Mutations in an antibody Fv designed against diphthamide biosynthesis protein 3

The target was eukaryotic diphthamide biosynthesis protein 3: MGLSYYDEIELEDMEFDEAKQVFHYPCPCGDRFEITPAQLRDEEDIARCPSCTLIIRIIYDPLDLE

The starting Fv, numbered sequentially along each chain, was: VH: QVQLVQSGAEVKKPGASVKVSCKAFGYTFTKYALHWVRQAPGQGLEWVGWILPAYDMTRYAQKFQGRVTMTRDTSISTAYMELSRLRSDDTAVYYCARDLGPTTTGMASWGQGTMVTVSS VL: DIQMTQSPSSVSASVGDRVTIACQASQYVRFFLNWYQQRPGKAPQLLIYKASRLHSGVPSRFSGSGSGTDFTLTINSLQPEDFATYYCQQTYNLPYTFGGGTKLEIK

Predicted structure:
């Protein structure tokens, strides 16, 4: 069985926090899903919420990370 | 054909509780969040909270924290909102609304509304 | 909480007119901004999500623009069915607050 994620979103829909070097997207719990450019370059495509167990899959082109 | 059918109007005295139901048709109940929104007579819209039925996860606006409880019964595709310690300024139409989709927060489909009147 | 301020609170216009309604957030909300229409005695209906995306079935005379804190709903060539109250709503941070509404009345 693969991971059961809440949703999939395009990387373009995420907000980038330049100071923390992290992409964010609103979570239903009130916090935000997070994933870093380093994680994406390492072929990780699951953004996780630090405050709850929800996860989302990130759709992206690896070339857009350069 | 997404449809949300709410329970009928209620008249309550101050200090009582009310429980409004919202039965969902035409979509997979557990796949979408359900919002609760109220509107006092002649006034604007006020977000009360929401529930994610699959996870039994709820979030409430701070002003309702401690007085509102949102629940669901997935076997009958029904959500509930209970508001306790009612006062006259809780008089409003209470709507349930289905979220647009997991990728996008927005109230795509609305129930018909339930009038709750709180008077002595 | 993020406060949403709509202006004007009411507007009178004629069929065929072009109307704009403004919505301002007290904090940055990026594009997480929805618009709703509420006809008298009816539940609200979603018009626009993510600031500028038309919801399915909404006529193309409706459009939304803006990002950050300042947003606009535009209705081109008003029709009789467009006389209603319009609400904006931010969905960037909980609680998902609404504007106070703009009532569009027939002149």
């Amino acid at each position: 069985m693969g991971l059961s994620y809440y949703d999939e979103i395009e990387l373009e829909d995420m907000e980038f926090d330049e100071a923390k070097q992290v992409f964010h997207y609103p979570c239903p719990c009130g916090d935000r899903f997070e994933i870093t450019p380093a994680q994406l370059r390492d072929e990780e495509d699951i953004a996780r919420c630090p405050s709850c167990t929800l996860i989302i899959r990130i759709i992206y082109d690896p070339l857009d990370l350069e | 054909q997404v449809q949300l059918v709410q329970s009928g109007a209620e008249v309550k005295k101050p200090g009582a509780s009310v429980k409004v139901s919202c039965k969902a048709f035409g979509y997979t109940f557990t796949k979408y969040a359900l919002h609760w929104v109220r509107q006092a007579p002649g006034q604007g819209l006020e977000w009360v909270g929401w529930i994610l039925p699959a996870y039994d996860m709820t979030r409430y606006a701070q002003k309702f924290q401690g007085r509102v409880t949102m629940t669901r019964d997935t076997s009958i595709s029904t959500a509930y909102m209970e508001l306790s310690r009612l006062r006259s300024d809780d008089t409003a139409v209470y709507y349930c609304a289905r979220d647009l989709g997991p990728t996008t927060t927005g109230m795509a489909s609305w129930g018909q509304g339930t009038m709750v009147t709180v008077s002595s | 909480d993020i406060q949403m301020t709509q202006s004007p609170s009411s507007v009178s216009a004629s069929v065929g007119d072009r109307v704009t309604i403004a919505c301002q957030a007290s904090q940055y909300v990026r594009f997480f901004l929805n618009w709703y229409q509420q006809r008298p005695g009816k539940a609200p209906q979603l018009l626009i999500y993510k600031a500028s995306r038309l919801h399915s079935g909404v006529p193309s005379r409706f459009s939304g623009s803006g990002s950050g804190t300042d947003f606009t709903l535009t209705i081109n060539s008003l029709q009789p069915e467009d006389f209603a109250t319009y609400y904006c709503q931010q969905t960037y941070n909980l609680p998902y607050t609404f504007g106070g509404g703009t009532k569009l009345e027939i002149k």

All structures and effects on binding described here were predicted by computation, and none was measured in a laboratory.

In trial 1, the VH Leu52Ile/VL Asn93Glu variant was expected to bind more weakly than the starting design, which remained the incumbent. VH Ile52 lay against target Tyr6 and Pro28, as the leucine had. VL Glu93 lost the asparagine's hydrogen bond to target Arg32 despite its complementary charge, and the backbone of VL Tyr92 lost its bond to the same arginine. These losses pointed to the VL mutation, although its effect was not isolated.

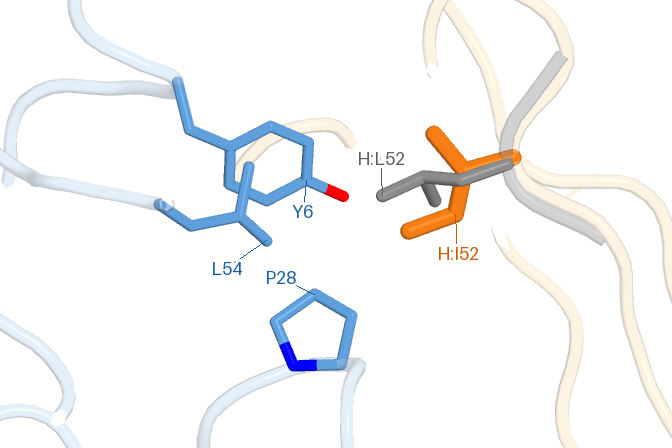
VH Leu52Ile with target Tyr6, Pro28 and Leu54, showing the old side chain in gray, the new one in orange and the target residues in blue. Dashes in these pictures mark polar contacts in a single prediction; only those that persist from model to model count as bonds in the text.

In trial 2, VH Lys31Arg left predicted affinity essentially unaltered and was not kept. Neither side chain made a stable contact with the target from this CDR-H1 position, so exchanging one positive residue for another probably mattered little.

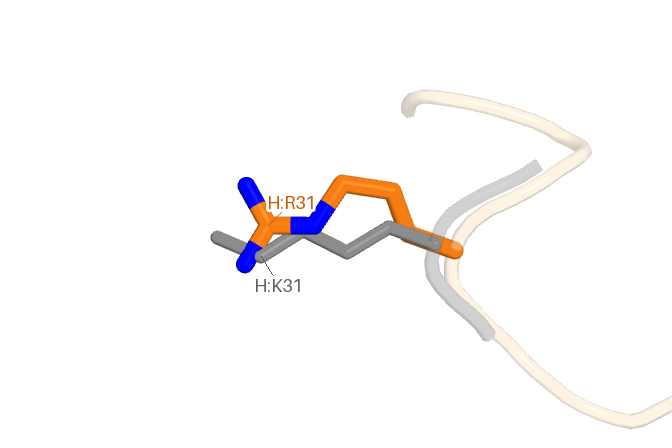
VH Lys31Arg, with no target residue near enough to be drawn.

With VH Thr103His/VL Asn93Glu in trial 3, modelled binding came out weaker than for the incumbent. In CDR-H3, VH His103 kept the backbone hydrogen bonds to target Asp7 and Tyr25 but lost the threonine's packing against Asp7 and Ile9. VL Glu93 again gave up the bond to target Arg32, and VH Tyr55 and VH Pro102 ceased to rest on target Tyr6. Either mutation could have been responsible, and both were discarded.

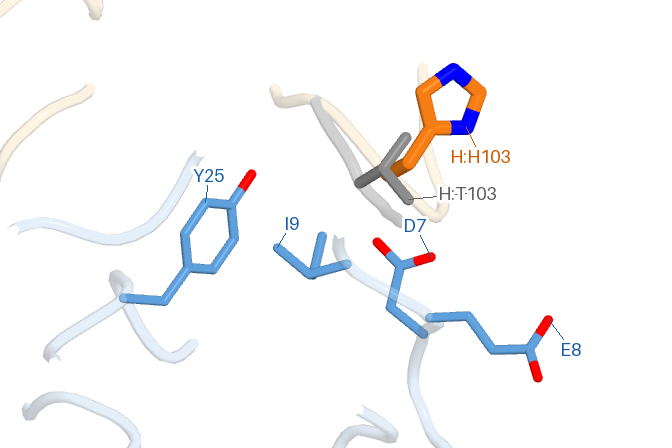
VH Thr103His with target Asp7, Glu8, Ile9 and Tyr25.

In trial 4, VH Asp99Gln/VL Thr91Asp appeared favorable to predicted binding, and the variant became the incumbent. Neither original residue had engaged the target consistently. VH Gln99 now grazed target Tyr6, while VL Asp91 still had no stable partner there. Elsewhere, VH Met57 gained contact with target Pro28 and VL Phe31 with target Asp13, while VH Thr103 lost contact with target Ile9. The benefit may have come from a resettling of the loops, but could not be assigned to either mutation.

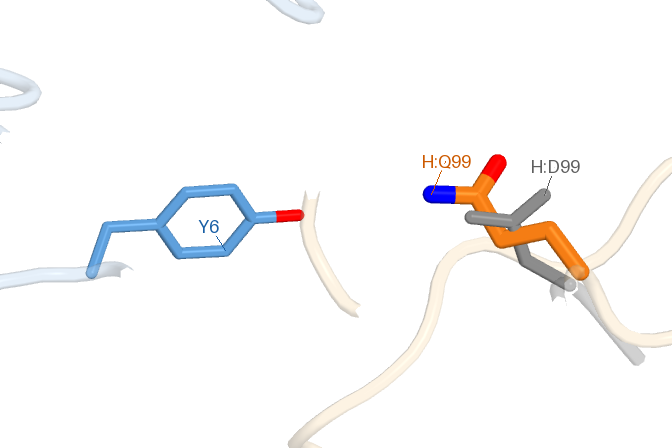
VH Asp99Gln with target Tyr6.

For the VH Pro102Arg variant in trial 5, binding was expected to be much weaker than the incumbent's. The arginine preserved the proline's backbone hydrogen bond to target Tyr6 and its packing against Tyr6 and Asp7, and even added a bond to the Tyr6 backbone. The contacts therefore did not explain the result. One possibility was that the rigid proline ring helped hold CDR-H3 in shape.

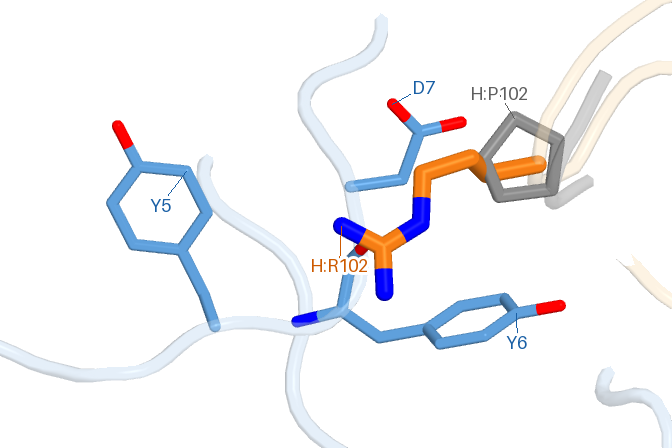
VH Pro102Arg with target Tyr5, Tyr6 and Asp7.

In trial 6, VL Phe32Tyr sharply decreased computed affinity. The CDR-L1 phenylalanine had lain against target Tyr25 and Pro26, whereas the tyrosine retained only Pro26. VH Thr103 now bonded to target Tyr25 through its side chain instead of its backbone, VH Met57 lost target Pro28, and VL Arg30 lost its bond to the backbone of target Glu12. The site seemed to accommodate the added hydroxyl poorly.

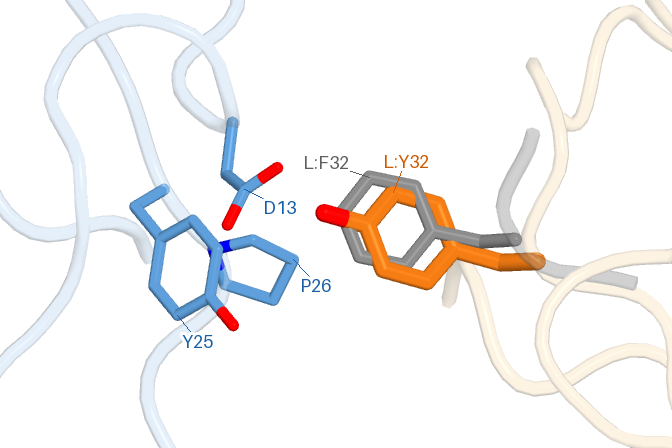
VL Phe32Tyr with target Asp13, Tyr25 and Pro26.

With VH Trp50Leu in trial 7, predicted binding came out stronger, and the mutation joined the incumbent. The CDR-H2 tryptophan had packed against target Pro28, which the smaller leucine only brushed. VH Leu52 gained a hydrophobic contact with target Leu54, while VH Tyr55 lost one with target Tyr6. Removing the bulky ring may have let the loop seat better, though the contacts alone showed no clear net gain.

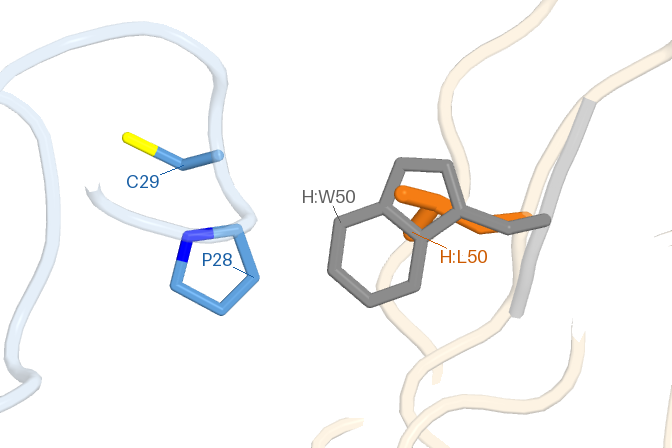
VH Trp50Leu with target Pro28 and Cys29.

Placed in the incumbent in trial 8, VL Phe32Pro appeared highly unfavorable to modelled binding. Packing against target Tyr25 and Pro26 dwindled to a marginal contact with Pro26. Target Tyr25 also lost its hydrogen bonds to VL Lys50 and the VH Thr103 backbone, although VH Leu52 gained contact with target Pro28. Both replacements of VL Phe32 had thus given up packing against target Tyr25, suggesting that this pairing of aromatic rings was important.

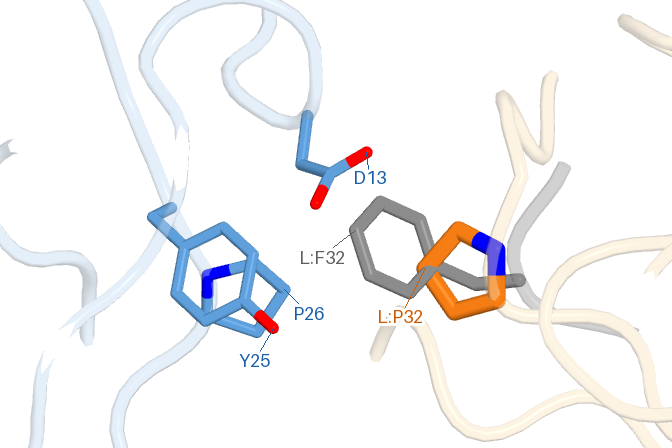
VL Phe32Pro with target Asp13, Tyr25 and Pro26.

The VH Arg59Trp variant of trial 9 was expected to bind more weakly than the incumbent. The CDR-H2 arginine had lain along target Cys29 and hydrogen-bonded to its backbone, whereas tryptophan merely skimmed Cys29 and Gly30. VH Leu52 also lost target Leu54, and VH Met57 lost target Pro28. The rigid indole probably could not position a donor where the flexible arginine had.

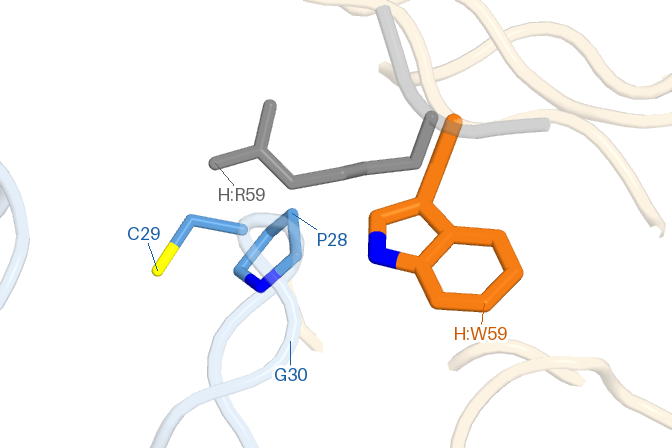
VH Arg59Trp with target Pro28, Cys29 and Gly30.

In trial 10, the VH Thr105Asp change in CDR-H3 increased predicted affinity and was carried forward. The threonine had made no lasting target contact, and the aspartate only lightly touched target Tyr25. However, VH Thr104 formed a hydrogen bond to that tyrosine as the VH Thr103 backbone released it, and both VH Thr103 and VH Leu52 gained packing against target Pro28. The aspartate therefore seemed to act indirectly, by repositioning its neighbors.

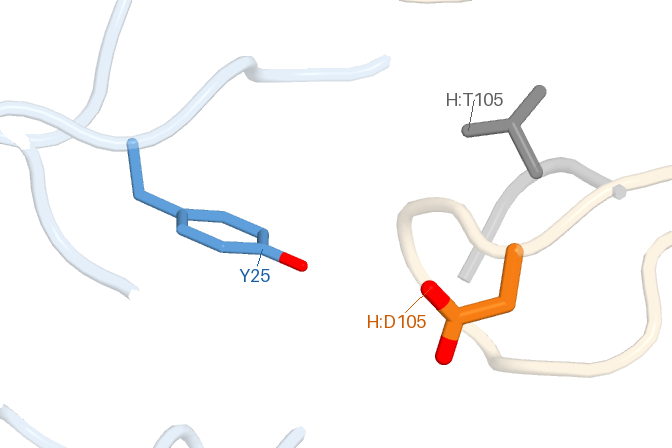
VH Thr105Asp with target Tyr25.

With VL Arg53Asn/VL Asp91Thr in trial 11, computed binding came out weaker than for the incumbent. The shorter, neutral VL Asn53 lost the arginine's salt bridge to target Asp13. The restored VL Thr91 grazed target Pro26, as the aspartate had. VH Thr104 lost its bond and packing with target Tyr25, and VH Thr103 lost target Pro28. The missing salt bridge was a plausible cause, but the reversion could also have contributed.

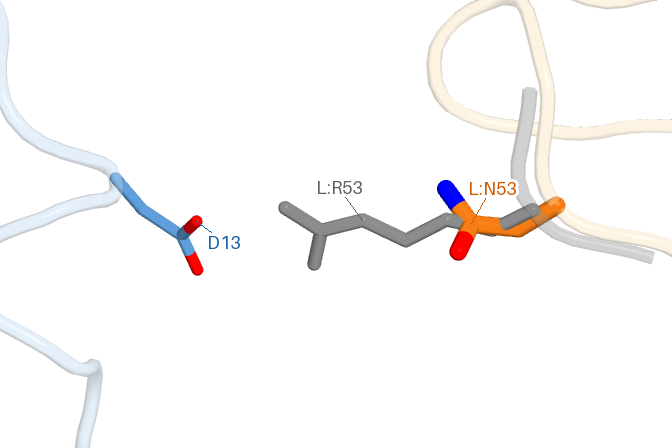
VL Arg53Asn with target Asp13.

In trial 12, VL Tyr28His seemed inconsequential for predicted binding, and the incumbent stood. The histidine formed a hydrogen bond to target Glu15, which the CDR-L1 tyrosine had scarcely reached. The new bond may have done little more than replace bonds to water.

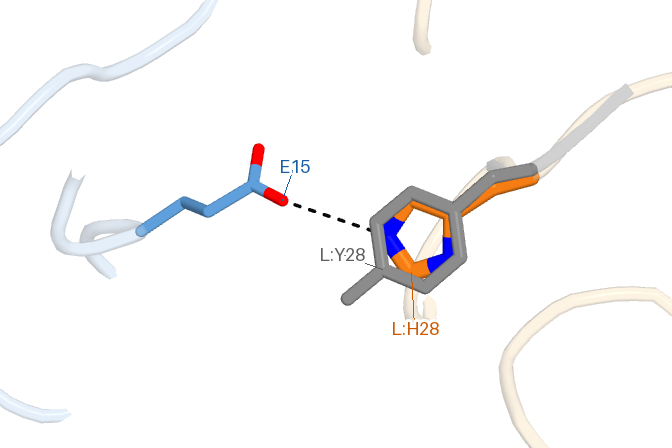
VL Tyr28His with target Glu15.

For the VL Lys50Glu variant in trial 13, binding was expected to be far weaker than the incumbent's. The CDR-L2 lysine had formed a salt bridge with target Asp13 and a hydrogen bond with target Tyr25, and had packed against both. Glutamate kept only a faint contact with Tyr25. VH Thr104 also let go of that tyrosine, while VH Thr103 regained its backbone bond to it and lost target Pro28. The charge reversal probably turned attraction to target Asp13 into repulsion.

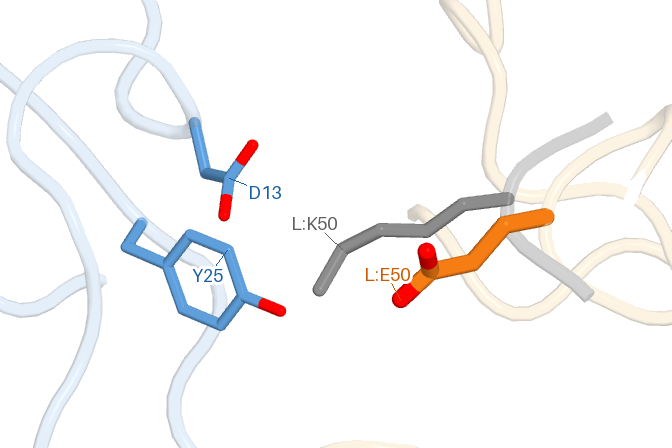
VL Lys50Glu with target Asp13 and Tyr25.

In trial 14, VL Leu94His did not appreciably alter modelled affinity and was not adopted. The CDR-L3 leucine had rested on target Gly30. Histidine kept that contact, extended it to target Cys29 and hydrogen-bonded to the backbone of target Pro28. The cost of partly burying a polar ring may have offset these additions.

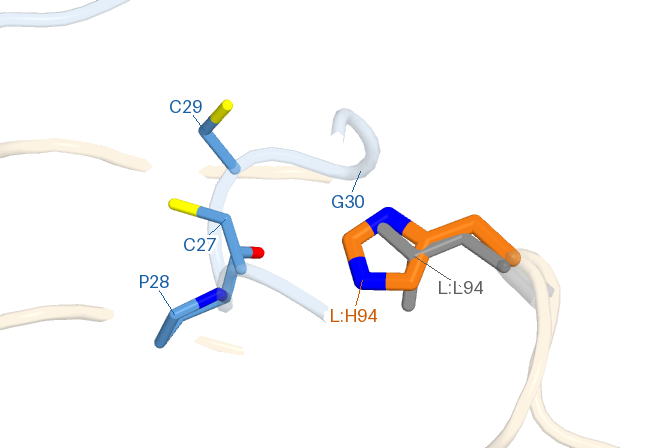
VL Leu94His with target Cys27, Pro28, Cys29 and Gly30.

Placed alone in the incumbent in trial 15, VH Thr103His appeared strongly unfavorable to predicted binding. The threonine had bonded to target Asp7 through both backbone and side chain, and had packed against target Asp7, Tyr25 and Pro28. Histidine kept a side-chain bond to Asp7, bonded to the backbone of target Pro26 and lay against target Tyr6, Tyr25 and Pro26. The Fv shifted on the target, with VH Met57 leaving target Pro28 and Cys29 for Cys52, and VH Pro102 losing target Asp7. The ring was probably too large to fit without displacing the surrounding interface.

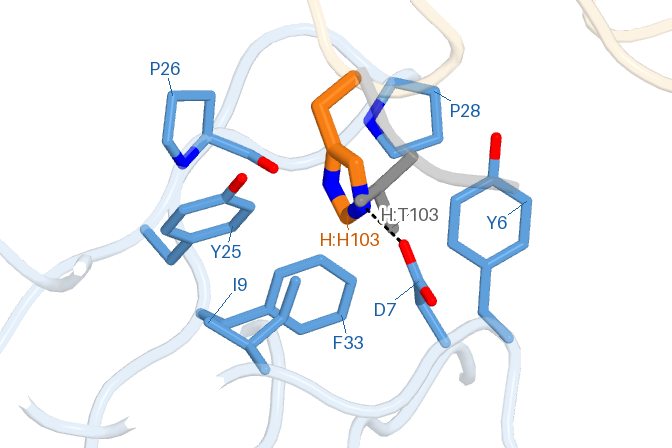
VH Thr103His with target residues including Tyr6, Asp7, Tyr25, Pro26 and Pro28.

The best design overall carried VH Trp50Leu/VH Asp99Gln/VH Thr105Asp/VL Thr91Asp. It was predicted to bind far better than the starting Fv, and its interface was modelled with confidence.

Its sequence was: VH: QVQLVQSGAEVKKPGASVKVSCKAFGYTFTKYALHWVRQAPGQGLEWVGLILPAYDMTRYAQKFQGRVTMTRDTSISTAYMELSRLRSDDTAVYYCARQLGPTTDGMASWGQGTMVTVSS VL: DIQMTQSPSSVSASVGDRVTIACQASQYVRFFLNWYQQRPGKAPQLLIYKASRLHSGVPSRFSGSGSGTDFTLTINSLQPEDFATYYCQQDYNLPYTFGGGTKLEIK

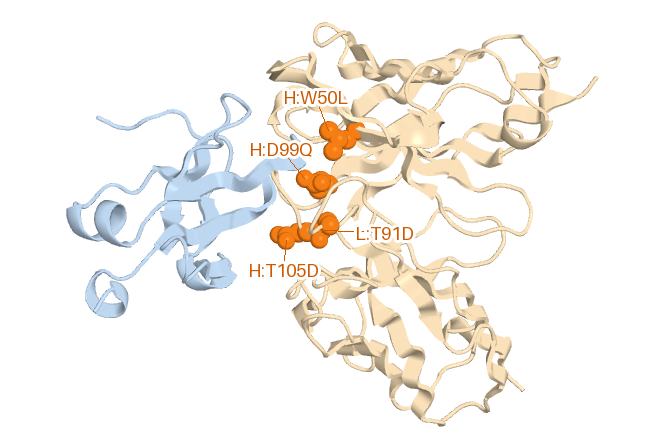
The final complex, with the target in pale blue, the Fv in pale orange and the side chains that differ from the start as orange spheres.

Taken together, the predictions favored positive side chains facing the target's acidic stretch. VL Lys50 and VL Arg53 paired with target Asp13, while VL Arg30 bonded to the backbone of target Glu12 to Met14. Around target Tyr25 and Pro26, they favored phenylalanine at VL position 32, with VL Lys50 and VH Thr104 supplying hydrogen bonds. Target Tyr6 and Asp7 were best met by the compact VH Pro102 and VH Thr103. Hydrophobic VH Leu52 and VH Met57 covered target Pro28, and hydrogen-bonding side chains were preferred at VH Arg59 and VL Asn93, which reached the backbone of target Cys29 and target Arg32, respectively.

The predicted gains came from mutations that themselves ended up with little or no target contact, whereas extra hydrogen bonds from VL positions 28 and 94 brought no clear benefit. The predictions disfavored glutamate at VL 50, tyrosine or proline at VL 32, and bulkier replacements at VH 59, 102 and 103. They also weighed against glutamate at VL 93 and asparagine at VL 53, although these were tested only alongside other mutations.